# Nanobody variants at the helix and strand face of archaeal Rpo5

A tyrosine on a helix of Rpo5, a subunit of archaeal DNA-directed RNA polymerase, marked the site examined here. Around it lay a nonpolar patch, a short loop and strands bearing arginines. The binder was a 125-residue nanobody (VHH). All structures and effects on binding were computed by a predictive model, and none was measured.

Target sequence: MTDQKPKIQIKPSEHVLVPKHEIVGEEERRTILERYGIRPDQLPYILSSDPAAKEIGAQPGDIVKVTRRSQTAGVSIYYRYVVEG

Starting nanobody: QVQLVESGGGLVQAGGSLRLACIASGRISSTYTMAWFRQAPGKEREFVAAIKLRDGSSYYGESVKGRFTISRDNAKNTVYLQMNRLKPEDTAVYFCAAVDFKGDFALGPIMYEFWGQGTQVTVSS

This is the structural model for those sequences.
Amino acid sequence: MTDQKPKIQIKPSEHVLVPKHEIVGEEERRTILERYGIRPDQLPYILSSDPAAKEIGAQPGDIVKVTRRSQTAGVSIYYRYVVEG
Amino acid sequence: QVQLVESGGGLVQAGGSLRLACIASGRISSTYTMAWFRQAPGKEREFVAAIKLRDGSSYYGESVKGRFTISRDNAKNTVYLQMNRLKPEDTAVYFCAAVDFKGDFALGPIMYEFWGQGTQVTVSS
Repeated sequence: MTDQKPKIQIKPSEHVLVPKHEIVGEEERRTILERYGIRPDQLPYILSSDPAAKEIGAQPGDIVKVTRRSQTAGVSIYYRYVVEG
Repeated sequence: QVQLVESGGGLVQAGGSLRLACIASGRISSTYTMAWFRQAPGKEREFVAAIKLRDGSSYYGESVKGRFTISRDNAKNTVYLQMNRLKPEDTAVYFCAAVDFKGDFALGPIMYEFWGQGTQVTVSS
């Protein structure tokens, strides 16, 4: 992608303050849902219109893994269920 | 962003009590749920208790129900865990966690966005 002198397009995933978002694959999805005995819709939500969700192409029904780096807590990983909105 | 700092951990004899505090700072609001989890050496993080900041409603893990009380002071953005009748099995690092979530209590650690660094609780026999 060319980010020459013209306006630089900053994707949410490239912003230092935005945590990394990844769509969870089928094997990881099954593992986390079985480990915690939950349905996907029992997770906290993220809207499909959220810029981070849009960047990775997340669709309603997907689970998104979020990785946050924090000076105090180190690395934290949490999950969101994508809903239309 | 939300930052969480735990305090109040320490060494205590079995049967004793401790009170943990978790001070939240940043963009925290009444729609948040705050929780305590604990992790003993070699084990996965275990849910301890959760409280909704809006109305103070709370939920407890079975192993601590009746012995631990979670409470909040919204004016101080602080959540407390009063731990009574402590047992050696309660020995763990205790973590404060937070998430903006309006549904039922979030019992899995994977649901929580923000975490503190933890405070050690050691219960000697």

Residues were numbered sequentially along each chain, not by an antibody scheme. A script chose the mutations, all in the binder, and each variant was built on the running best and compared with it.

The starting design bound mainly through CDR3. Binder P109 and I110 lay against target Y36, while F101 and M111 covered target L43 and P44. Binder E113 formed salt bridges with target R68 and R80, F114 rested against R68, and framework residue Q117 reached target T72.

## CDR3 at the target helix

The first variant was S57R/I110L. S57, in CDR2, had no stable contact, whereas I110 nestled against target I32, Y36 and Y79 and shared a backbone hydrogen bond with Y79. Engineered into the starting design, the pair was predicted to loosen binding, and it was dropped. The model could no longer place the binder reliably. The β-branched isoleucine may have suited strand-like pairing better than leucine, although a role for S57R could not be excluded.

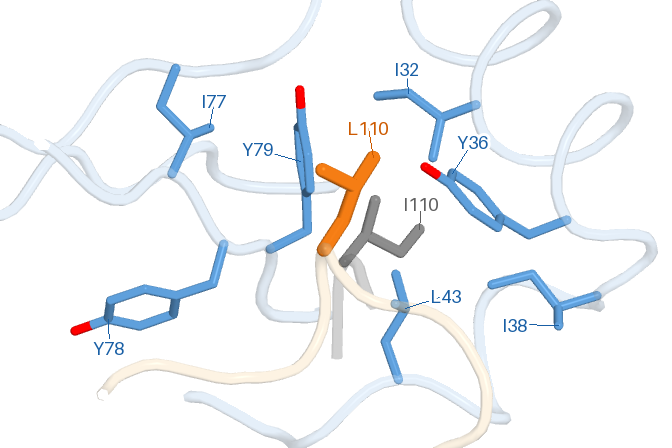
I110L is shown near target I32, Y36 and Y79, with the old side chain in gray, the new one in orange and target residues in blue. The close-ups each come from a single predicted structure, whose polar contacts are dashed; the text follows the consensus of the predictions, so the two can differ.

In T31S/G108P, the CDR1 residue T31 had made no lasting contact, and G108 of CDR3 had only grazed target Y36. The binder carrying both mutations was predicted to outperform the starting design by a wide margin and became the running best. S31 stayed clear of the target, while P108 now lay against Y36 alongside P109. Proline probably stiffened the loop and offered a nonpolar ring to the tyrosine, though it was not tested apart from T31S.

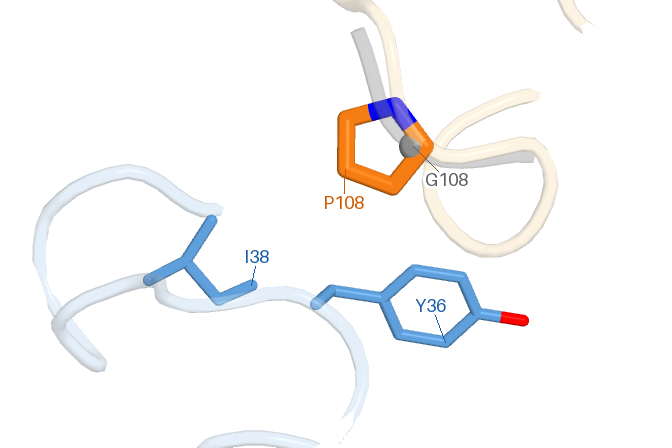
G108P is shown with target Y36 and I38.

## The margins of the interface

T33D/K102R/D104G altered one CDR1 and two CDR3 residues, none in steady contact with the target. With these in place, predicted binding rose, and all three were carried forward. The new residues made no steady contact either, so the contacts did not explain the gain, and no single mutation could be credited.

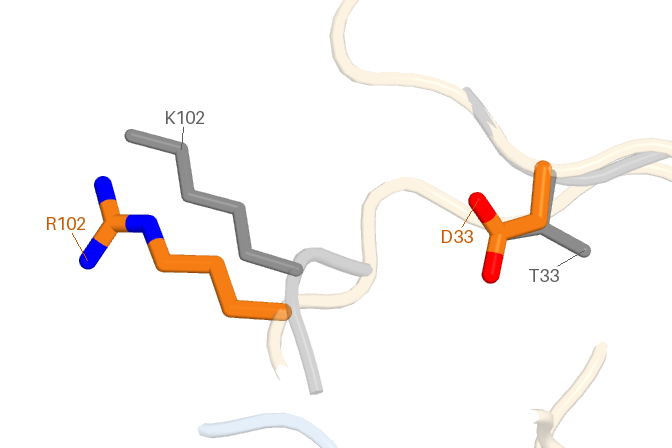
K102R and T33D are shown, with no target residue near enough to draw.

Y112V shortened a CDR3 side chain that had brushed target Y78. Engineered into the running best, it was predicted to tighten binding and was retained. V112 touched Y78 just as lightly, but other contacts shifted. Binder R102 gained hydrogen bonds to the backbone of target D41 and L43, and F105 settled against target Q42, while F101 left target P44. Removing the bulky ring plausibly let CDR3 reseat along this stretch.

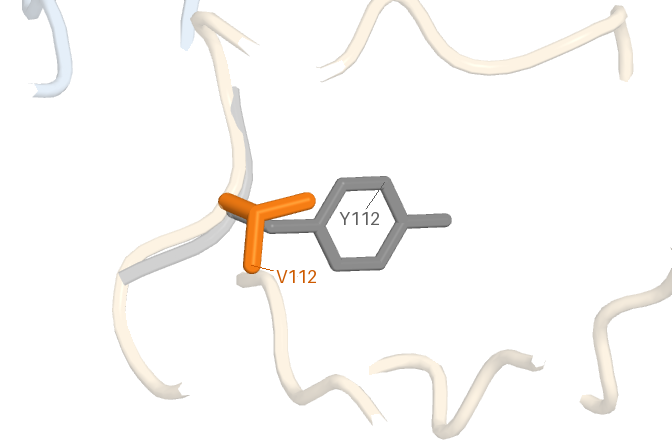
Y112V is shown, with no target residue within drawing range.

## The target surface from I38 to Y45

F105Y added a hydroxyl to a CDR3 ring that rested on target I38 and Q42. This variant was predicted to fall far short of the running best and was discarded. Y105 hydrogen-bonded to Q42 but lost the packing against both residues, and binder M111 came into contact with Q42. The new polar bond apparently did not repay the loss of a nonpolar fit.

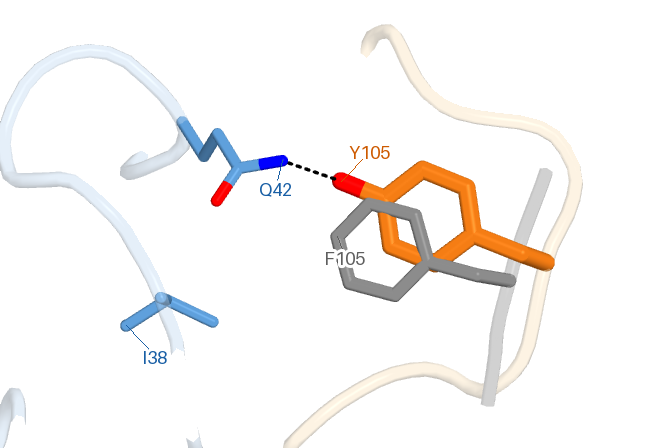
F105Y is shown beside target I38 and Q42.

R102S/P109I/E113N changed three contacting CDR3 residues. R102 had bonded to the backbone of target D41 and L43 and leaned on Y45, P109 had met target Y36, and E113 had paired with target R68 and R80 while touching Y78. With these mutations in place, predicted binding fell sharply, and the running best stood. No dependable binding mode emerged. Serine lacks arginine's reach and asparagine lacks glutamate's charge, but the separate costs were unresolved.

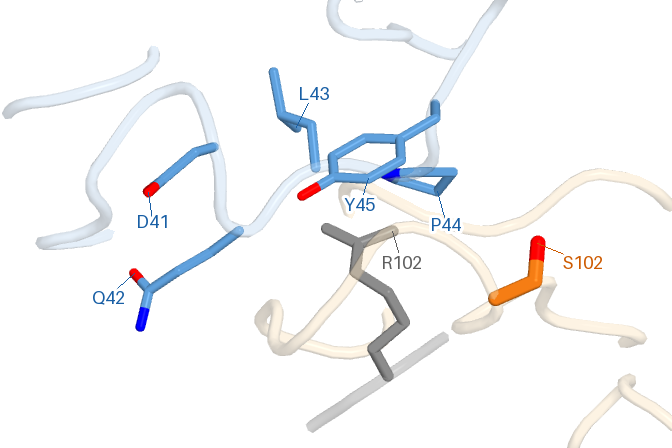
R102S is shown near target D41, L43 and Y45, with the variant laid onto the earlier design's pose.

R102F/F105V replaced both the arginine bonded to the target backbone and the ring lying on target I38 and Q42. Engineered into the running best, the pair was predicted to loosen binding greatly and was not kept. Neither new residue held a contact. A phenylalanine side chain cannot donate hydrogen bonds, and valine was probably too short to fill the ring's place.

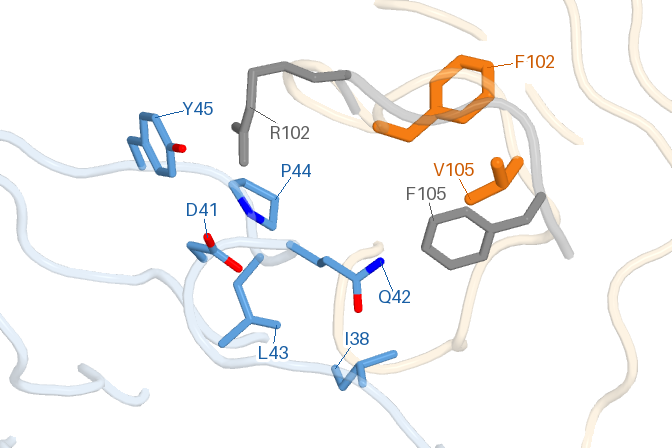
R102F and F105V are shown with target I38, D41, Q42, L43 and Y45.

## CDR3 from the helix to the basic strands

P109T/E113Q/F114K altered the proline on target Y36, the glutamate paired with target R68 and R80, and the phenylalanine against R68. The resulting binder was predicted to underperform the running best badly and was set aside. Its position on the target was uncertain. Removing a negative charge and adding a positive one beside the target's arginines was likely unfavorable, although the proline had changed too.

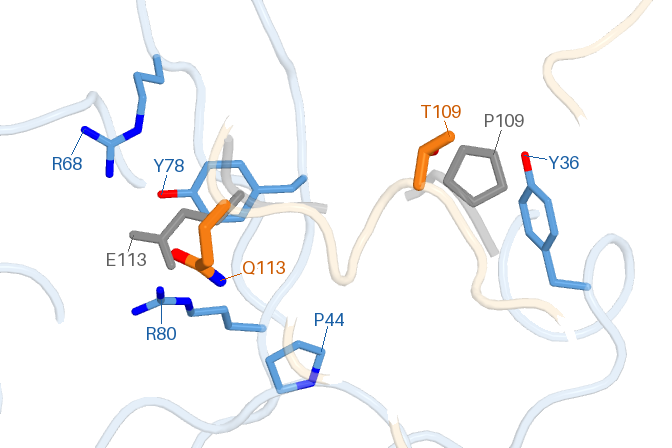
E113Q and P109T are shown near target Y36, R68, Y78 and R80, with the variant superimposed on the earlier design's pose.

The next variant carried P109T alone, at the proline lying against target Y36. With threonine in place, predicted binding dropped steeply, so P109 was retained. T109 kept only a glancing contact with Y36. This single mutation suggested that proline's ring, its backbone constraint or both were needed here, and that the preceding loss could not be assigned to charge alone.

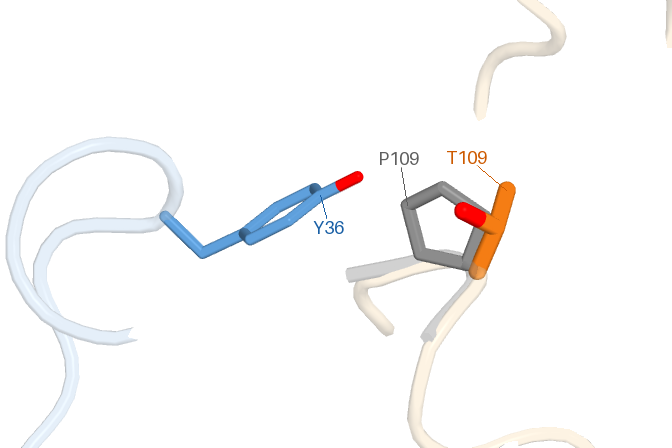
P109T is shown next to target Y36.

V99L/R102K/F114L made conservative changes in CDR3. V99 had skimmed target P44, R102 had bonded to the backbone of target D41 and L43, and F114 had rested on target R68. Together the mutations were predicted to weaken binding markedly and were rejected. K102 preserved the backbone bonds, touched target Q42 and Y45, and hydrogen-bonded to Y45. However, L99 and L114 made no stable contact, binder F105 lost target Q42, and M111 lost target I38. Lysine could thus supply the polar contacts, and the loss may have come from poorer packing elsewhere.

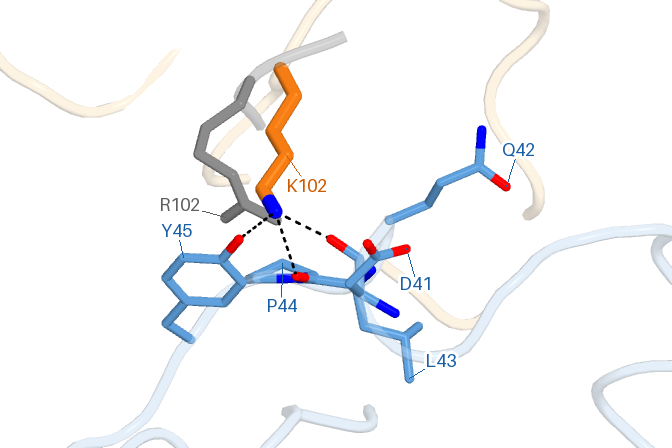
R102K is shown with target D41, Q42, L43 and Y45.

P108L/P109S replaced both prolines facing target Y36. This binder was predicted to trail the running best by a large margin and was not pursued. The model found no convincing placement for it. As with P109T, a more flexible loop and the loss of ring packing were plausible causes.

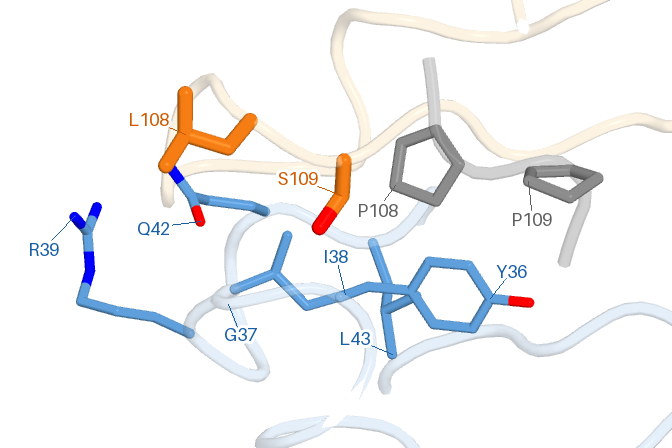
P108L and P109S are shown near target Y36 and I38, with the variant overlaid on the earlier design's pose.

R102K/P108G/I110L restored two starting residues, at the positions contacting the target's D41 to Y45 stretch and Y36, and changed the isoleucine seated among target I32, Y36 and Y79. With all three in place, predicted binding declined severely, and the running best was unchanged. The complex was again poorly defined. Both variants containing I110L behaved this way, which was consistent with a preference for isoleucine but did not isolate it.

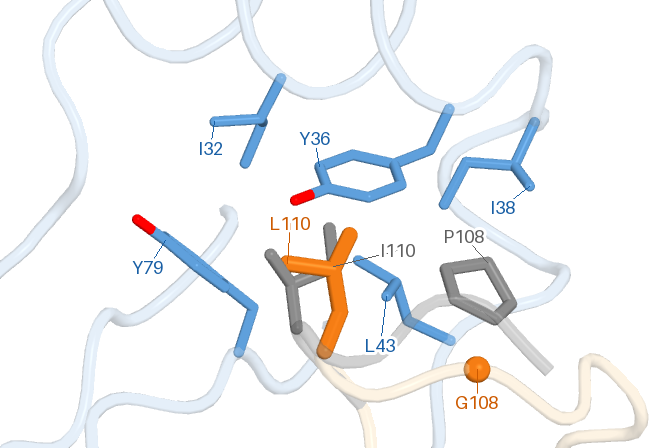
I110L and P108G are shown with target I32, Y36, I38 and Y79.

## Binder residues around target P44

Y32E/R102L changed a CDR1 tyrosine that lightly touched target R80 and the arginine bonded to the backbone of target D41 and L43. Engineered into the running best, these mutations were predicted to loosen binding substantially and were dropped. Neither E32 nor L102 engaged the target steadily. Binder D100 moved against target P44, and F105 lost target Q42. Leucine's inability to make the backbone bonds was a likely contributor, and the added acid found no lasting partner in R80.

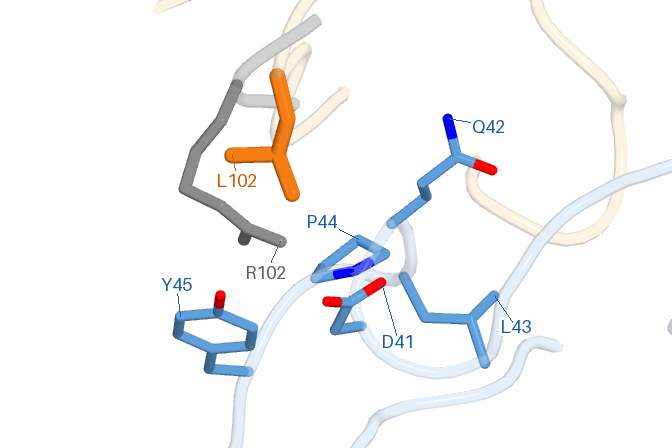
R102L is shown with target D41, Q42, L43, P44 and Y45.

V99R placed a long, charged side chain where valine had made slight contact with target P44. The variant was predicted to perform far below the running best and was discarded. R99 made no steady contact. Binder R102 lost its bonds to target D41 and L43, and M111 took over from F105 at target Q42. A compact residue at position 99 probably helped to position the loop, which would also fit the result with V99L.

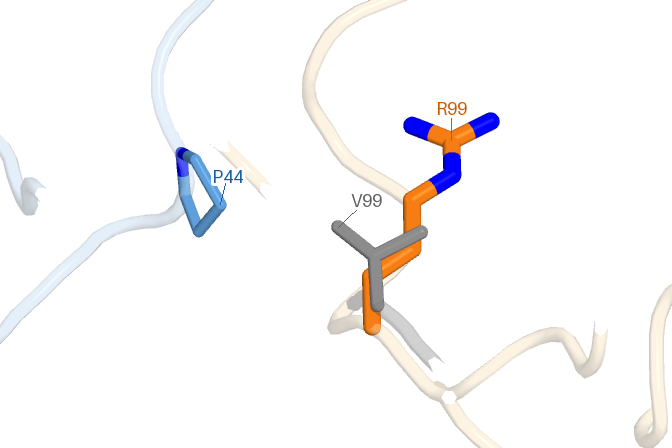
V99R is shown near target P44.

R102T/F105L/V112I altered the arginine on the target backbone, the ring on target I38 and Q42, and the valine at the edge of target Y78. With this set in place, predicted binding fell heavily, and none of it was kept. T102 and L105 had no stable contacts, while I112 still skirted Y78. Binder F101 regained target P44, but M111 lost target I38. Threonine was probably too short, and leucine seemed a poor substitute for the flat ring.

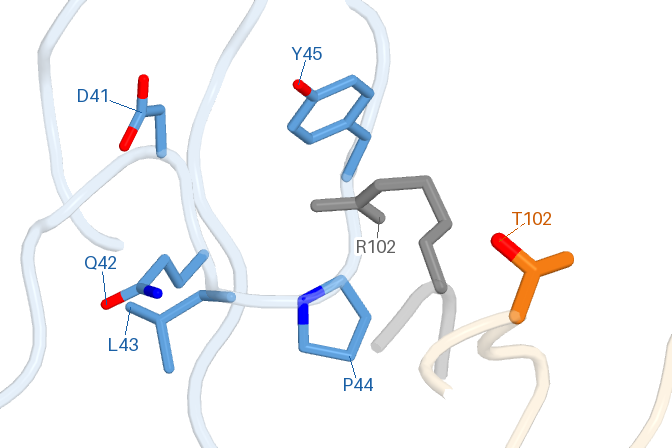
R102T is shown with target D41, Q42, L43, P44 and Y45.

D100L made a nonpolar residue of a CDR3 aspartate that had been in marginal contact with target P44. Engineered into the running best, it was predicted to loosen binding considerably and was not adopted. L100 packed against P44, but binder F105 lost target Q42. The aspartate may have supported the loop's shape or complemented nearby target R80, although no salt bridge was seen.

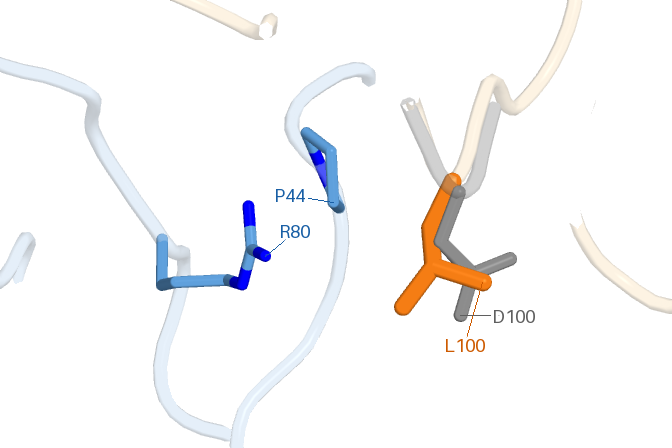
D100L is shown with target P44 and R80.

## The resulting interface

The best design overall carried T31S/T33D/K102R/D104G/G108P/Y112V and was predicted to bind far better than the start. Its interface was modelled with confidence. Outside CDR3, binder framework residue E44 formed a salt bridge with target R35, and Q117 lay against target T72.

Final nanobody: QVQLVESGGGLVQAGGSLRLACIASGRISSSYDMAWFRQAPGKEREFVAAIKLRDGSSYYGESVKGRFTISRDNAKNTVYLQMNRLKPEDTAVYFCAAVDFRGGFALPPIMVEFWGQGTQVTVSS

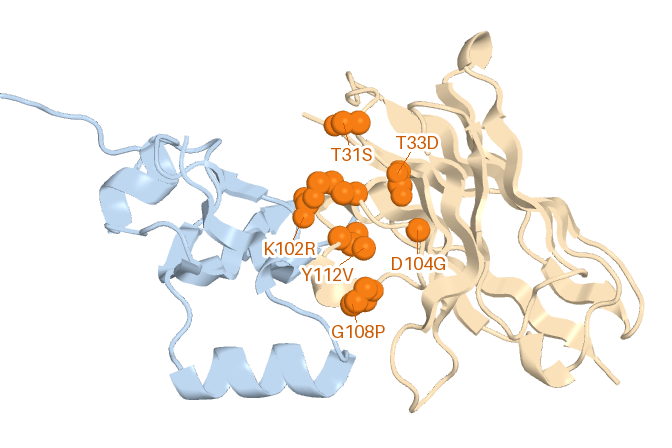
The final complex is shown with the target in pale blue, the binder in pale orange and side chains differing from the start as orange spheres.

The predictions favored a rigid, nonpolar CDR3 segment at the target helix: prolines at binder positions 108 and 109 against Y36, then I110 among I32, Y36 and Y79, its backbone bonded to Y79. Binder M111 covered target I38, L43 and P44 throughout the accepted design but was never varied. Target I38 and Q42 favored an unsubstituted phenyl ring at binder position 105, and the backbone of target D41 and L43 suited a long hydrogen-bond donor such as R102. Target R68 and R80 were matched by an acid at 113, with an aromatic residue at 114 against R68, although neither was varied alone.

Near the interface, the predictions favored valine at binder positions 99 and 112 and aspartate at 100. They argued against replacing P109, adding a hydroxyl at 105, enlarging residue 99 or making residue 100 hydrophobic, and combinations with short or nonpolar residues at 102 also fared poorly. A new local contact was no guarantee of better predicted binding when packing elsewhere in the loop was lost.